# Side-chain swaps in a minibinder against a Cellulomonas polyketide cyclase family protein

The target was a Cellulomonas protein annotated as "polyketide cyclase / dehydrase and lipid transport", possibly a single domain of it.

Target sequence: MGVPKETSASIEIPVNPDLAWRALTTAAGAPTEPPVWHLEHAAVTLDTFSPAEAAGGYGAWNGVEYRVSAHLVPRGARQTLVVLTAESDLEPHGIAGAARAARSRRQVRRDLEALAAAVGEQVARWSTTAG

Starting binder: QKYSKGEVEYYAKKLPDGTLKVLFLFPLIDYKKGKTLYYSPKVVIVKSEKEAEEAAKKHDKEQREYYKDELEELQ

Structure prediction before any mutation:
């Protein structure tokens, strides 16, 4: 019955998807090989990678594995919605399992919200320097 | 105006072979944060805009049931 622990964070930024992609990969610190996003509480290893459109991969928070995705949605010529989600298939077992799952969900939410905010801050830095 | 529960949004891009790559998102309004959150991203390949709309309606129905309890909490 329980609802999967899907977590969502998003931000709408005043740039096209190519620039939004660069902001996202800059904020996440992803090198070209292997493609890993380094967040405060987890590293996300990417297994799908579609520049300016989407990325997906796996990370573990508090020992719980999540499928992470990012999608870049063009909203106009210079407007992009960046959507970050994470979802786990884990069915918590017992009180300890439920507590672990709840903690992991809080960490995921904090990390995705921080990444979304960092994307926005990166775009803001570019706007002030580009003039 | 009262806040409505989410309705699936979709965004389509035409591929070189003439098919459409379509992303579905399920928006929910989070009144505590004062913003819309986007859930359940799903990508499909369809042959036409009509098929995209049919798939969107199906996904929307499934997501409304899937997020039934969260909709009550978010309200």
């Amino acid at each position: 019955m329980g609802v999967p622990k899907e977590t969502s964070a998003s931000i709408e930024i005043p740039v096209n998807p190519d620039l939004a992609w660069r902001a996202l990969t800059t904020a996440a610190g992803a090198p070209t090989e292997p493609p890993v996003w380094h967040l405060e509480h987890a590293a996300v290893t990417l297994d799908t990678f579609s520049p300016a459109e989407a990325a997906g991969g796996y990370g573990a928070w508090n020992g719980v594995e999540y499928r992470v995705s990012a999608h870049l949605v063009p909203r106009g010529a210079r407007q992009t919605l960046v959507v970050l989600t994470a979802e786990s298939d884990l069915e918590p077992h017992g009180i300890a399992g439920a507590a672990r799952a709840a903690r992991s969900r809080r960490q995921v939410r904090r990390d995705l919200e921080a990444l979304a905010a960092a994307v926005g801050e990166q775009v803001a830095r570019w706007s002030t320097t580009a003039g | 105006q009262k806040y409505s529960k989410g309705e699936v949004e979709y965004y389509a891009k035409k591929l070189p072979d003439g098919t459409l790559k379509v992303l579905f998102l399920f928006p929910l309004i989070d009144y505590k944060k004062g913003k819309t959150l986007y859930y359940s991203p799903k990508v499909v390949i369809v042959k036409s805009e009509k098929e995209a709309e049919e798939a969107a309606k199906k996904h929307d129905k499934e997501q409304r049931e899937y997020y039934k309890d969260e909709l009550e909490e978010l309200q």

All structures and changes in binding described here were predicted by computer, and none was measured at the bench.

## The binder's helix and third strand

The first variant, Y67H, ranked about level with the starting design, which remained the baseline. Tyr67, on the binder's helix, had hydrogen-bonded to target Glu6, whereas histidine only grazed it. That bond seemed dispensable in this setting.

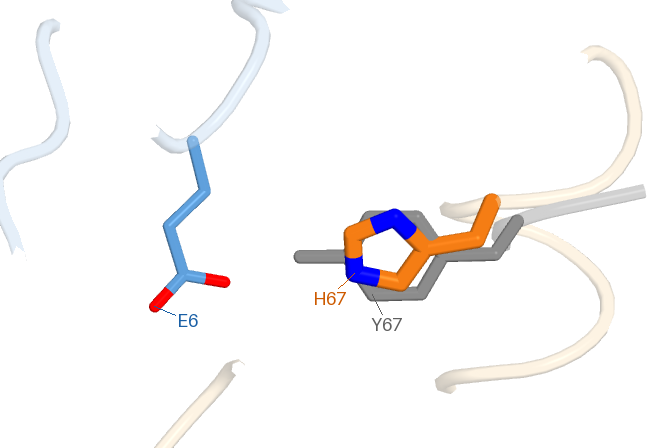
Y67H beside target Glu6, with the old side chain in gray, the new one in orange and the target in blue. Throughout, dashed lines are the polar contacts of just the one model drawn; a bond that most other predictions lack is treated as absent in the text.

K35F/L37F scored below the baseline. On the binder's third strand, position 35 lost its faint contact with target Ser10, and Phe37 skimmed target Ser8 just as leucine had, so neither ring found a surface to cover. Elsewhere, binder Lys33 lost its salt bridge to target Glu113, while binder Glu70 gained one to target Lys5.

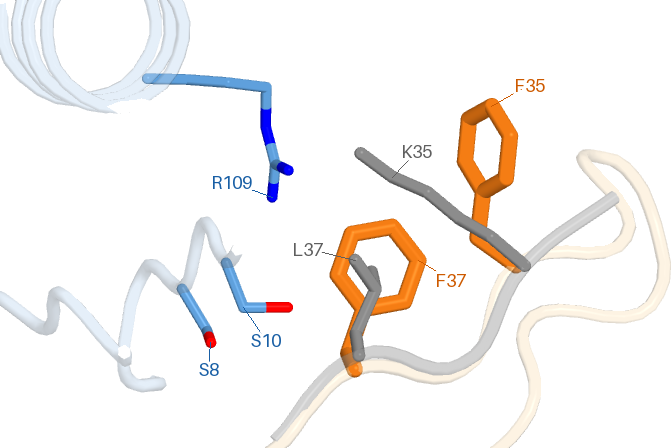
K35F/L37F with target Ser8, Ser10 and Arg109.

Y66R ranked better and became the baseline. The tyrosine on the binder's helix had hydrogen-bonded to target Glu87, and arginine made this a salt bridge. A positive charge probably suited that carboxylate better than a neutral hydroxyl did.

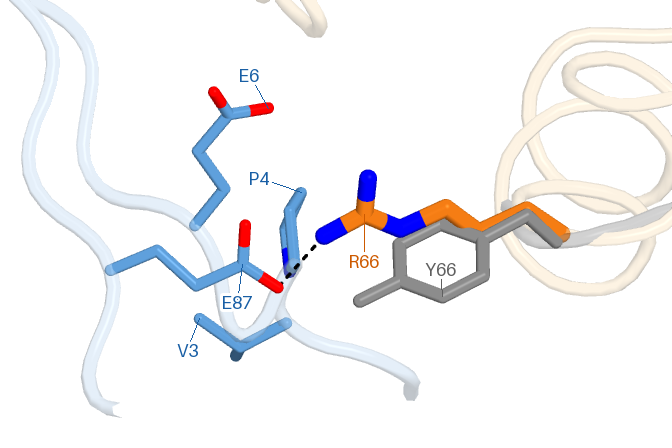
Y66R with target Val3, Pro4, Glu6 and Glu87.

## The stretch along target Glu6 and Ser8

Y38L/Y39L was expected to hurt badly. Binder Tyr38 had made a backbone hydrogen bond to target Ser8, bonded to target Arg75 and covered target Leu81 and Val83. Binder Tyr39 had rested against target Pro4, Glu6 and Ser8.

With two leucines the binder shifted, leaving its Leu38 against target Glu6 and its Leu39 backbone-bonded to target Glu6 and Ser8. One or both rings may have kept the strands aligned.

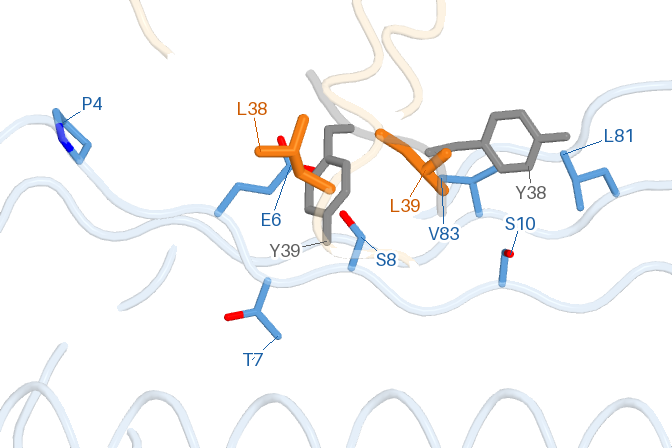
Y38L/Y39L with target residues including Glu6, Ser8, Leu81 and Val83.

F24M/P27A/Y39F scored above the baseline, and all three swaps were kept. Binder positions 24 and 27, on the second strand, had no lasting contact with the target before or after. Binder Phe39 still lay against target Glu6 and Ser8, and binder Arg66 gained a salt bridge to Glu6, although some packing on target Pro4 and Val83 disappeared. The contacts did not reveal which swap helped.

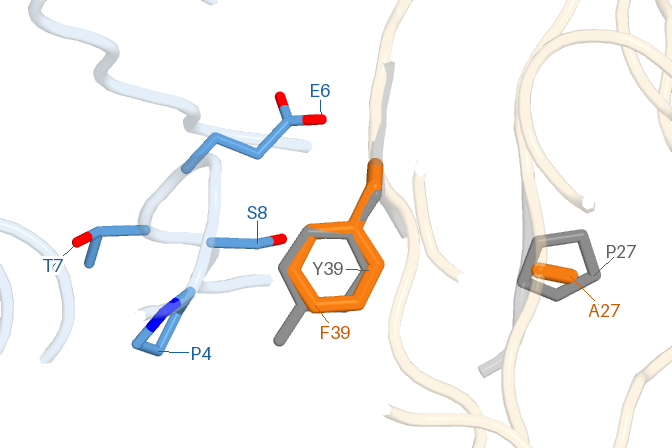
P27A and Y39F with target Pro4, Glu6, Thr7 and Ser8.

Next came F39R/S40K, which ranked better and was carried forward. Where phenylalanine had only packed, binder Arg39 formed a salt bridge with target Glu6 and hydrogen-bonded to that residue's backbone and to target Ser8. Binder Lys40 preserved the serine's backbone bond to Glu6, stretched across target His71 and Thr85, and paired with target Glu87.

Long, positive side chains in this loop plausibly suited the two glutamates, though neither swap was tested alone. Binder Tyr67 meanwhile lost its hydrogen bond to target Glu6.

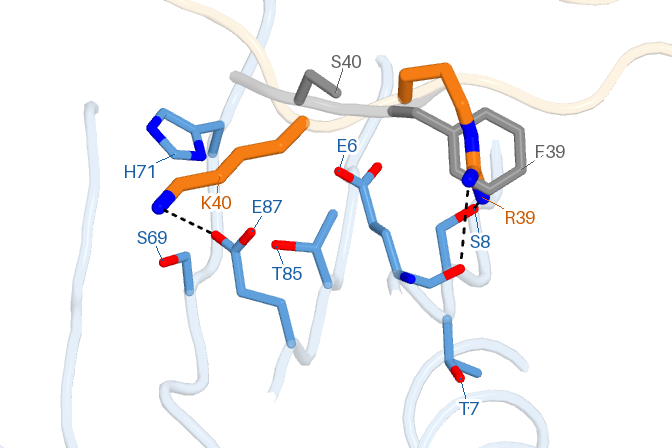
F39R/S40K with target residues including Glu6, Ser8, His71, Thr85 and Glu87.

R39E/P41E/R66A fell far below the baseline, and the binder could not be placed reliably. The swaps removed both arginines that had paired with target Glu6, along with the loop proline that had sat on target His71 and Val83. Bringing two carboxylates toward an acidic patch probably added repulsion.

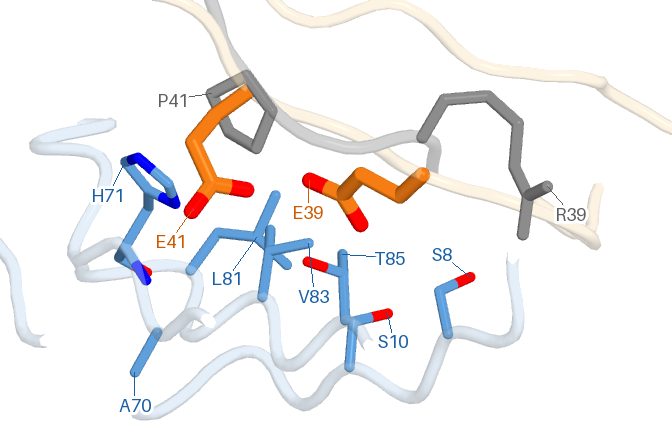
R39E and P41E laid onto the earlier design's pose, near target Ser8, His71, Val83 and Thr85.

## The strands facing target Glu53, Val73 and Arg75

K13R/L25K ranked far worse, with no trustworthy binding arrangement. On the binder's first strand, Lys13 had paired with target Glu53. On its second, Leu25 had sat at the fringe of target Val73, Leu81 and Val83. Since arginine preserves the charge at 13, a lysine beside that hydrophobic patch was the likelier culprit.

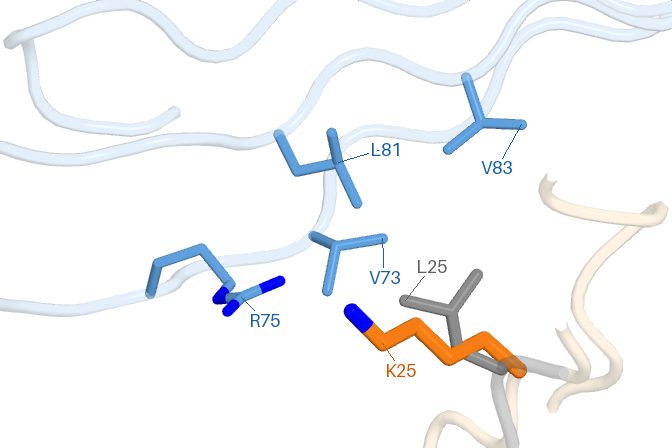
L25K with target Val73, Arg75, Leu81 and Val83.

Y11Q/K13R was expected to hurt. Binder Arg13 maintained the salt bridge to target Glu53. On the same strand, Tyr11 had lain across target Val73 and Arg75 and hydrogen-bonded to the latter, whereas glutamine only bonded to the backbone of target Pro74. Losing the ring's broad surface may explain the drop.

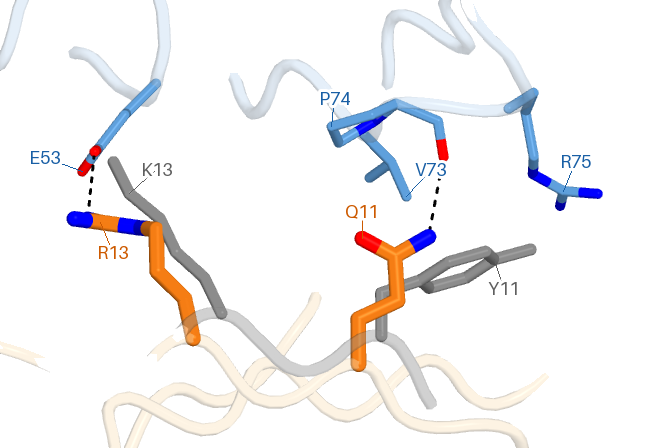
Y11Q/K13R with target Glu53, Val73, Pro74 and Arg75.

## The binder's helix, loop and neighboring sheet

The single swap Y67K scored far below the baseline. Binder Tyr67 had only brushed target Glu6, and lysine made no stable contact. However, binder Arg39 lost its salt bridge and hydrogen bonds to the target's Glu6 and Ser8 segment, and binder Lys2 came close to the like-charged target Arg75. Another positive charge alongside binder Arg39 and Arg66 may have unsettled the loop.

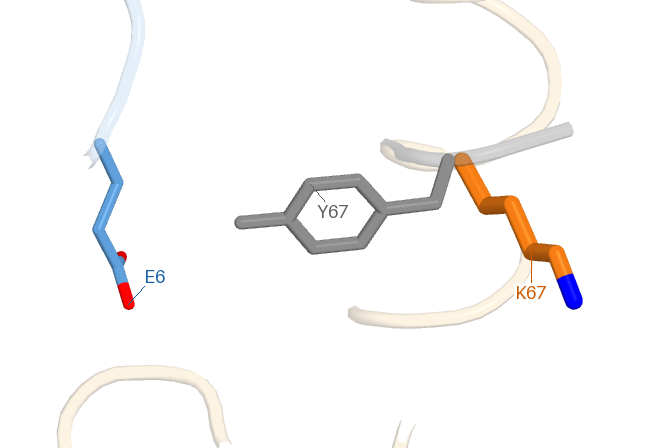
Y67K beside target Glu6.

K13I/L23Y/Y67R also ranked far worse. Binder Ile13 traded the salt bridge with target Glu53 for contact with target Pro74, which binder Tyr23 reached while staying on target Val73. Binder Arg67 found no steady partner, and binder Arg39 again lost its salt bridge to target Glu6. The added packing apparently could not repay the lost charge pairs.

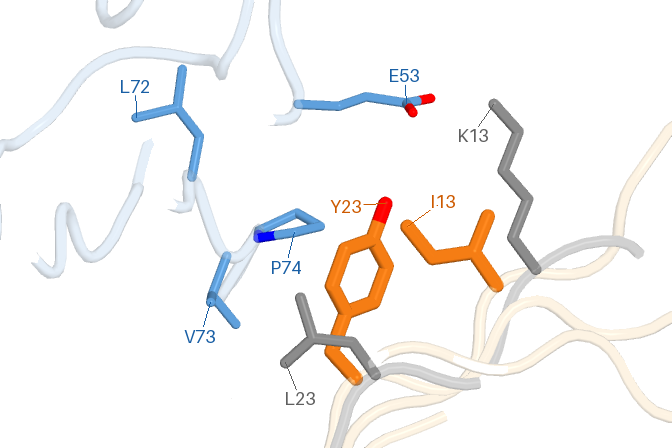
K13I and L23Y with target Glu53, Leu72, Val73 and Pro74.

With Y11H/L37T/R39Q, the design scored below the baseline. Binder His11 stayed on target Val73 and bonded to the Pro74 backbone but let go of target Arg75. Binder Thr37, like leucine, hardly met target Ser8. Binder Gln39 had only glancing contacts in place of the arginine's salt bridge and hydrogen bonds, so positions 11 and 39 were both suspects.

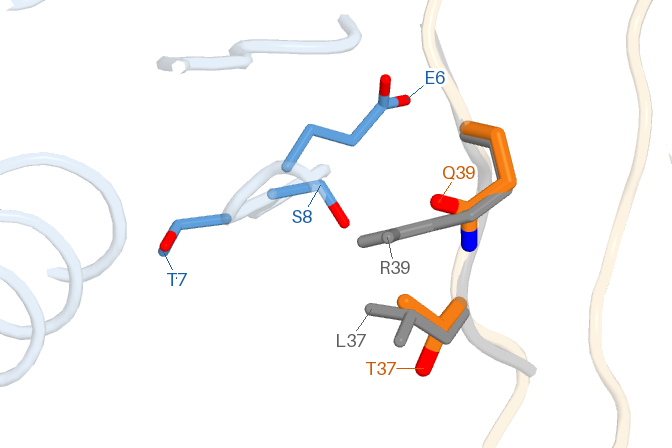
L37T and R39Q with target Glu6, Thr7 and Ser8.

K40V/P41M was expected to hurt severely. Binder Val40 settled on target His71 and Val83, formerly the proline's partners, without the lysine's bonds to target Glu87 and Glu6. Binder Met41 lay against Glu6 instead, suggesting a rearranged loop. Binder Lys21 also lost its salt bridge to target Glu53.

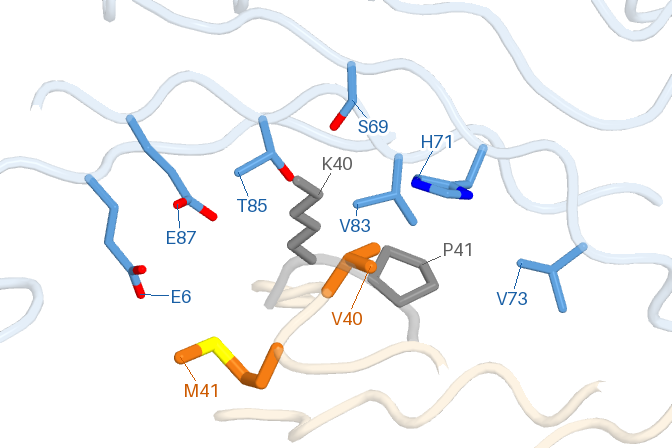
K40V/P41M with target residues including Glu6, His71, Val83 and Glu87.

Y67F ranked worse. On the binder's helix, phenylalanine packed against target Glu6, which tyrosine had scarcely reached. The contacts did not explain why removing the hydroxyl was costly.

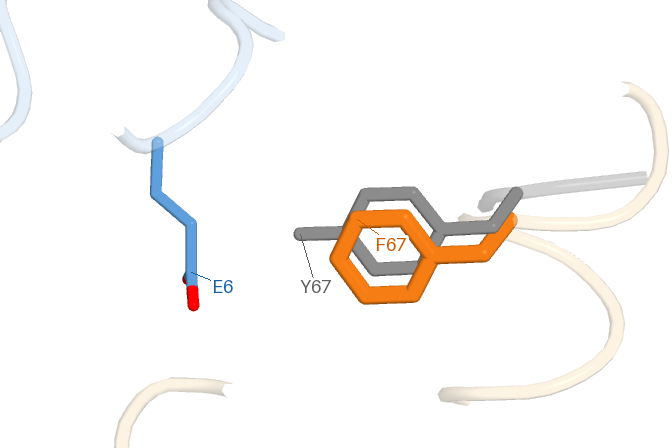
Y67F beside target Glu6.

## The tyrosines and charges across the binder's sheet

Y11E/K21D/E70V scored far below the baseline and gave no dependable pose. Binder Tyr11 had covered target Val73 and Arg75, and binder Lys21 had paired with target Glu53, which aspartate would be expected to repel. Those changes probably mattered more than the one at binder Glu70, which had no consistent target contact.

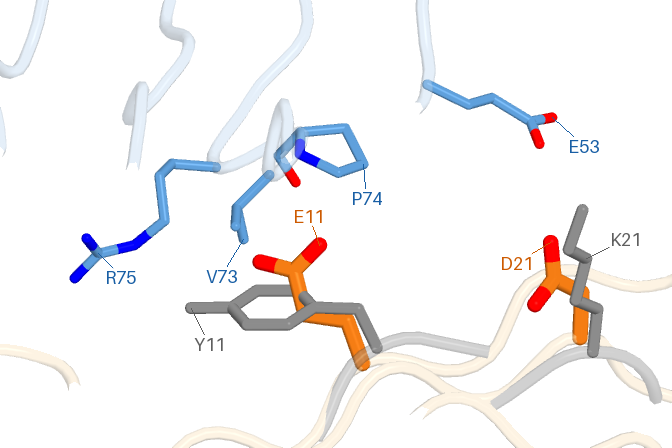
Y11E and K21D laid onto the earlier design's pose, with target Glu53, Val73, Pro74 and Arg75.

K2W/Y38R/R39H ranked far worse, and the binder's placement was again uncertain. Binder Lys2, in a loop, had made no steady contact. The other swaps replaced the ring over target Leu81 and Val83 with a charge and removed the arginine bonded to target Glu6 and Ser8. Either could have undermined the interface.

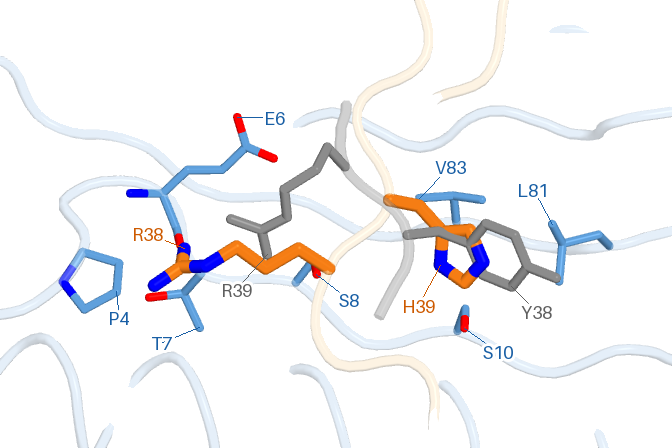
Y38R and R39H laid onto the earlier design's pose, near target Glu6, Ser8, Leu81 and Val83.

## What the predictions favored

The best design carried F24M/P27A/Y39R/S40K/Y66R and ranked far better than the start, with a confidently predicted interface.

Best binder: QKYSKGEVEYYAKKLPDGTLKVLMLFALIDYKKGKTLYRKPKVVIVKSEKEAEEAAKKHDKEQRERYKDELEELQ

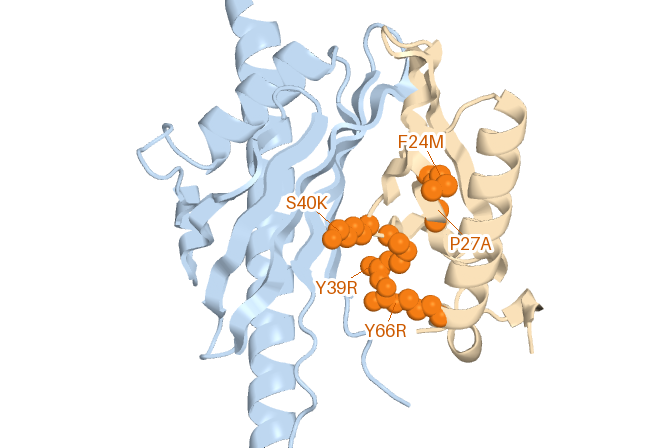
The whole complex, with the target in pale blue, the binder in pale orange and the side chains changed from the start as orange spheres.

The predictions favored long, positive side chains opposite the target's glutamates: binder Arg39 and Arg66 at target Glu6, binder Lys40 at target Glu87, and binder Lys13 and Lys21 at target Glu53. Binder Glu9 complemented target Arg75, while backbone bonds from binder positions 38 and 40 held the target strand at Ser8 and Glu6.

Over the target's hydrophobic patch, they favored aromatic or nonpolar residues. Binder Tyr11 and Leu23 covered target Val73, binder Tyr38 covered target Leu81 and Val83, and binder Pro41 sat on target His71 and Val83. At binder position 67, nothing tried outranked tyrosine, and a positive charge was strongly disfavored.

The other things to avoid were inferred from combined swaps and were less certain. These were charges at binder positions 11, 25, 38 or 41, acids facing the target's glutamates, and giving up salt bridges for extra packing.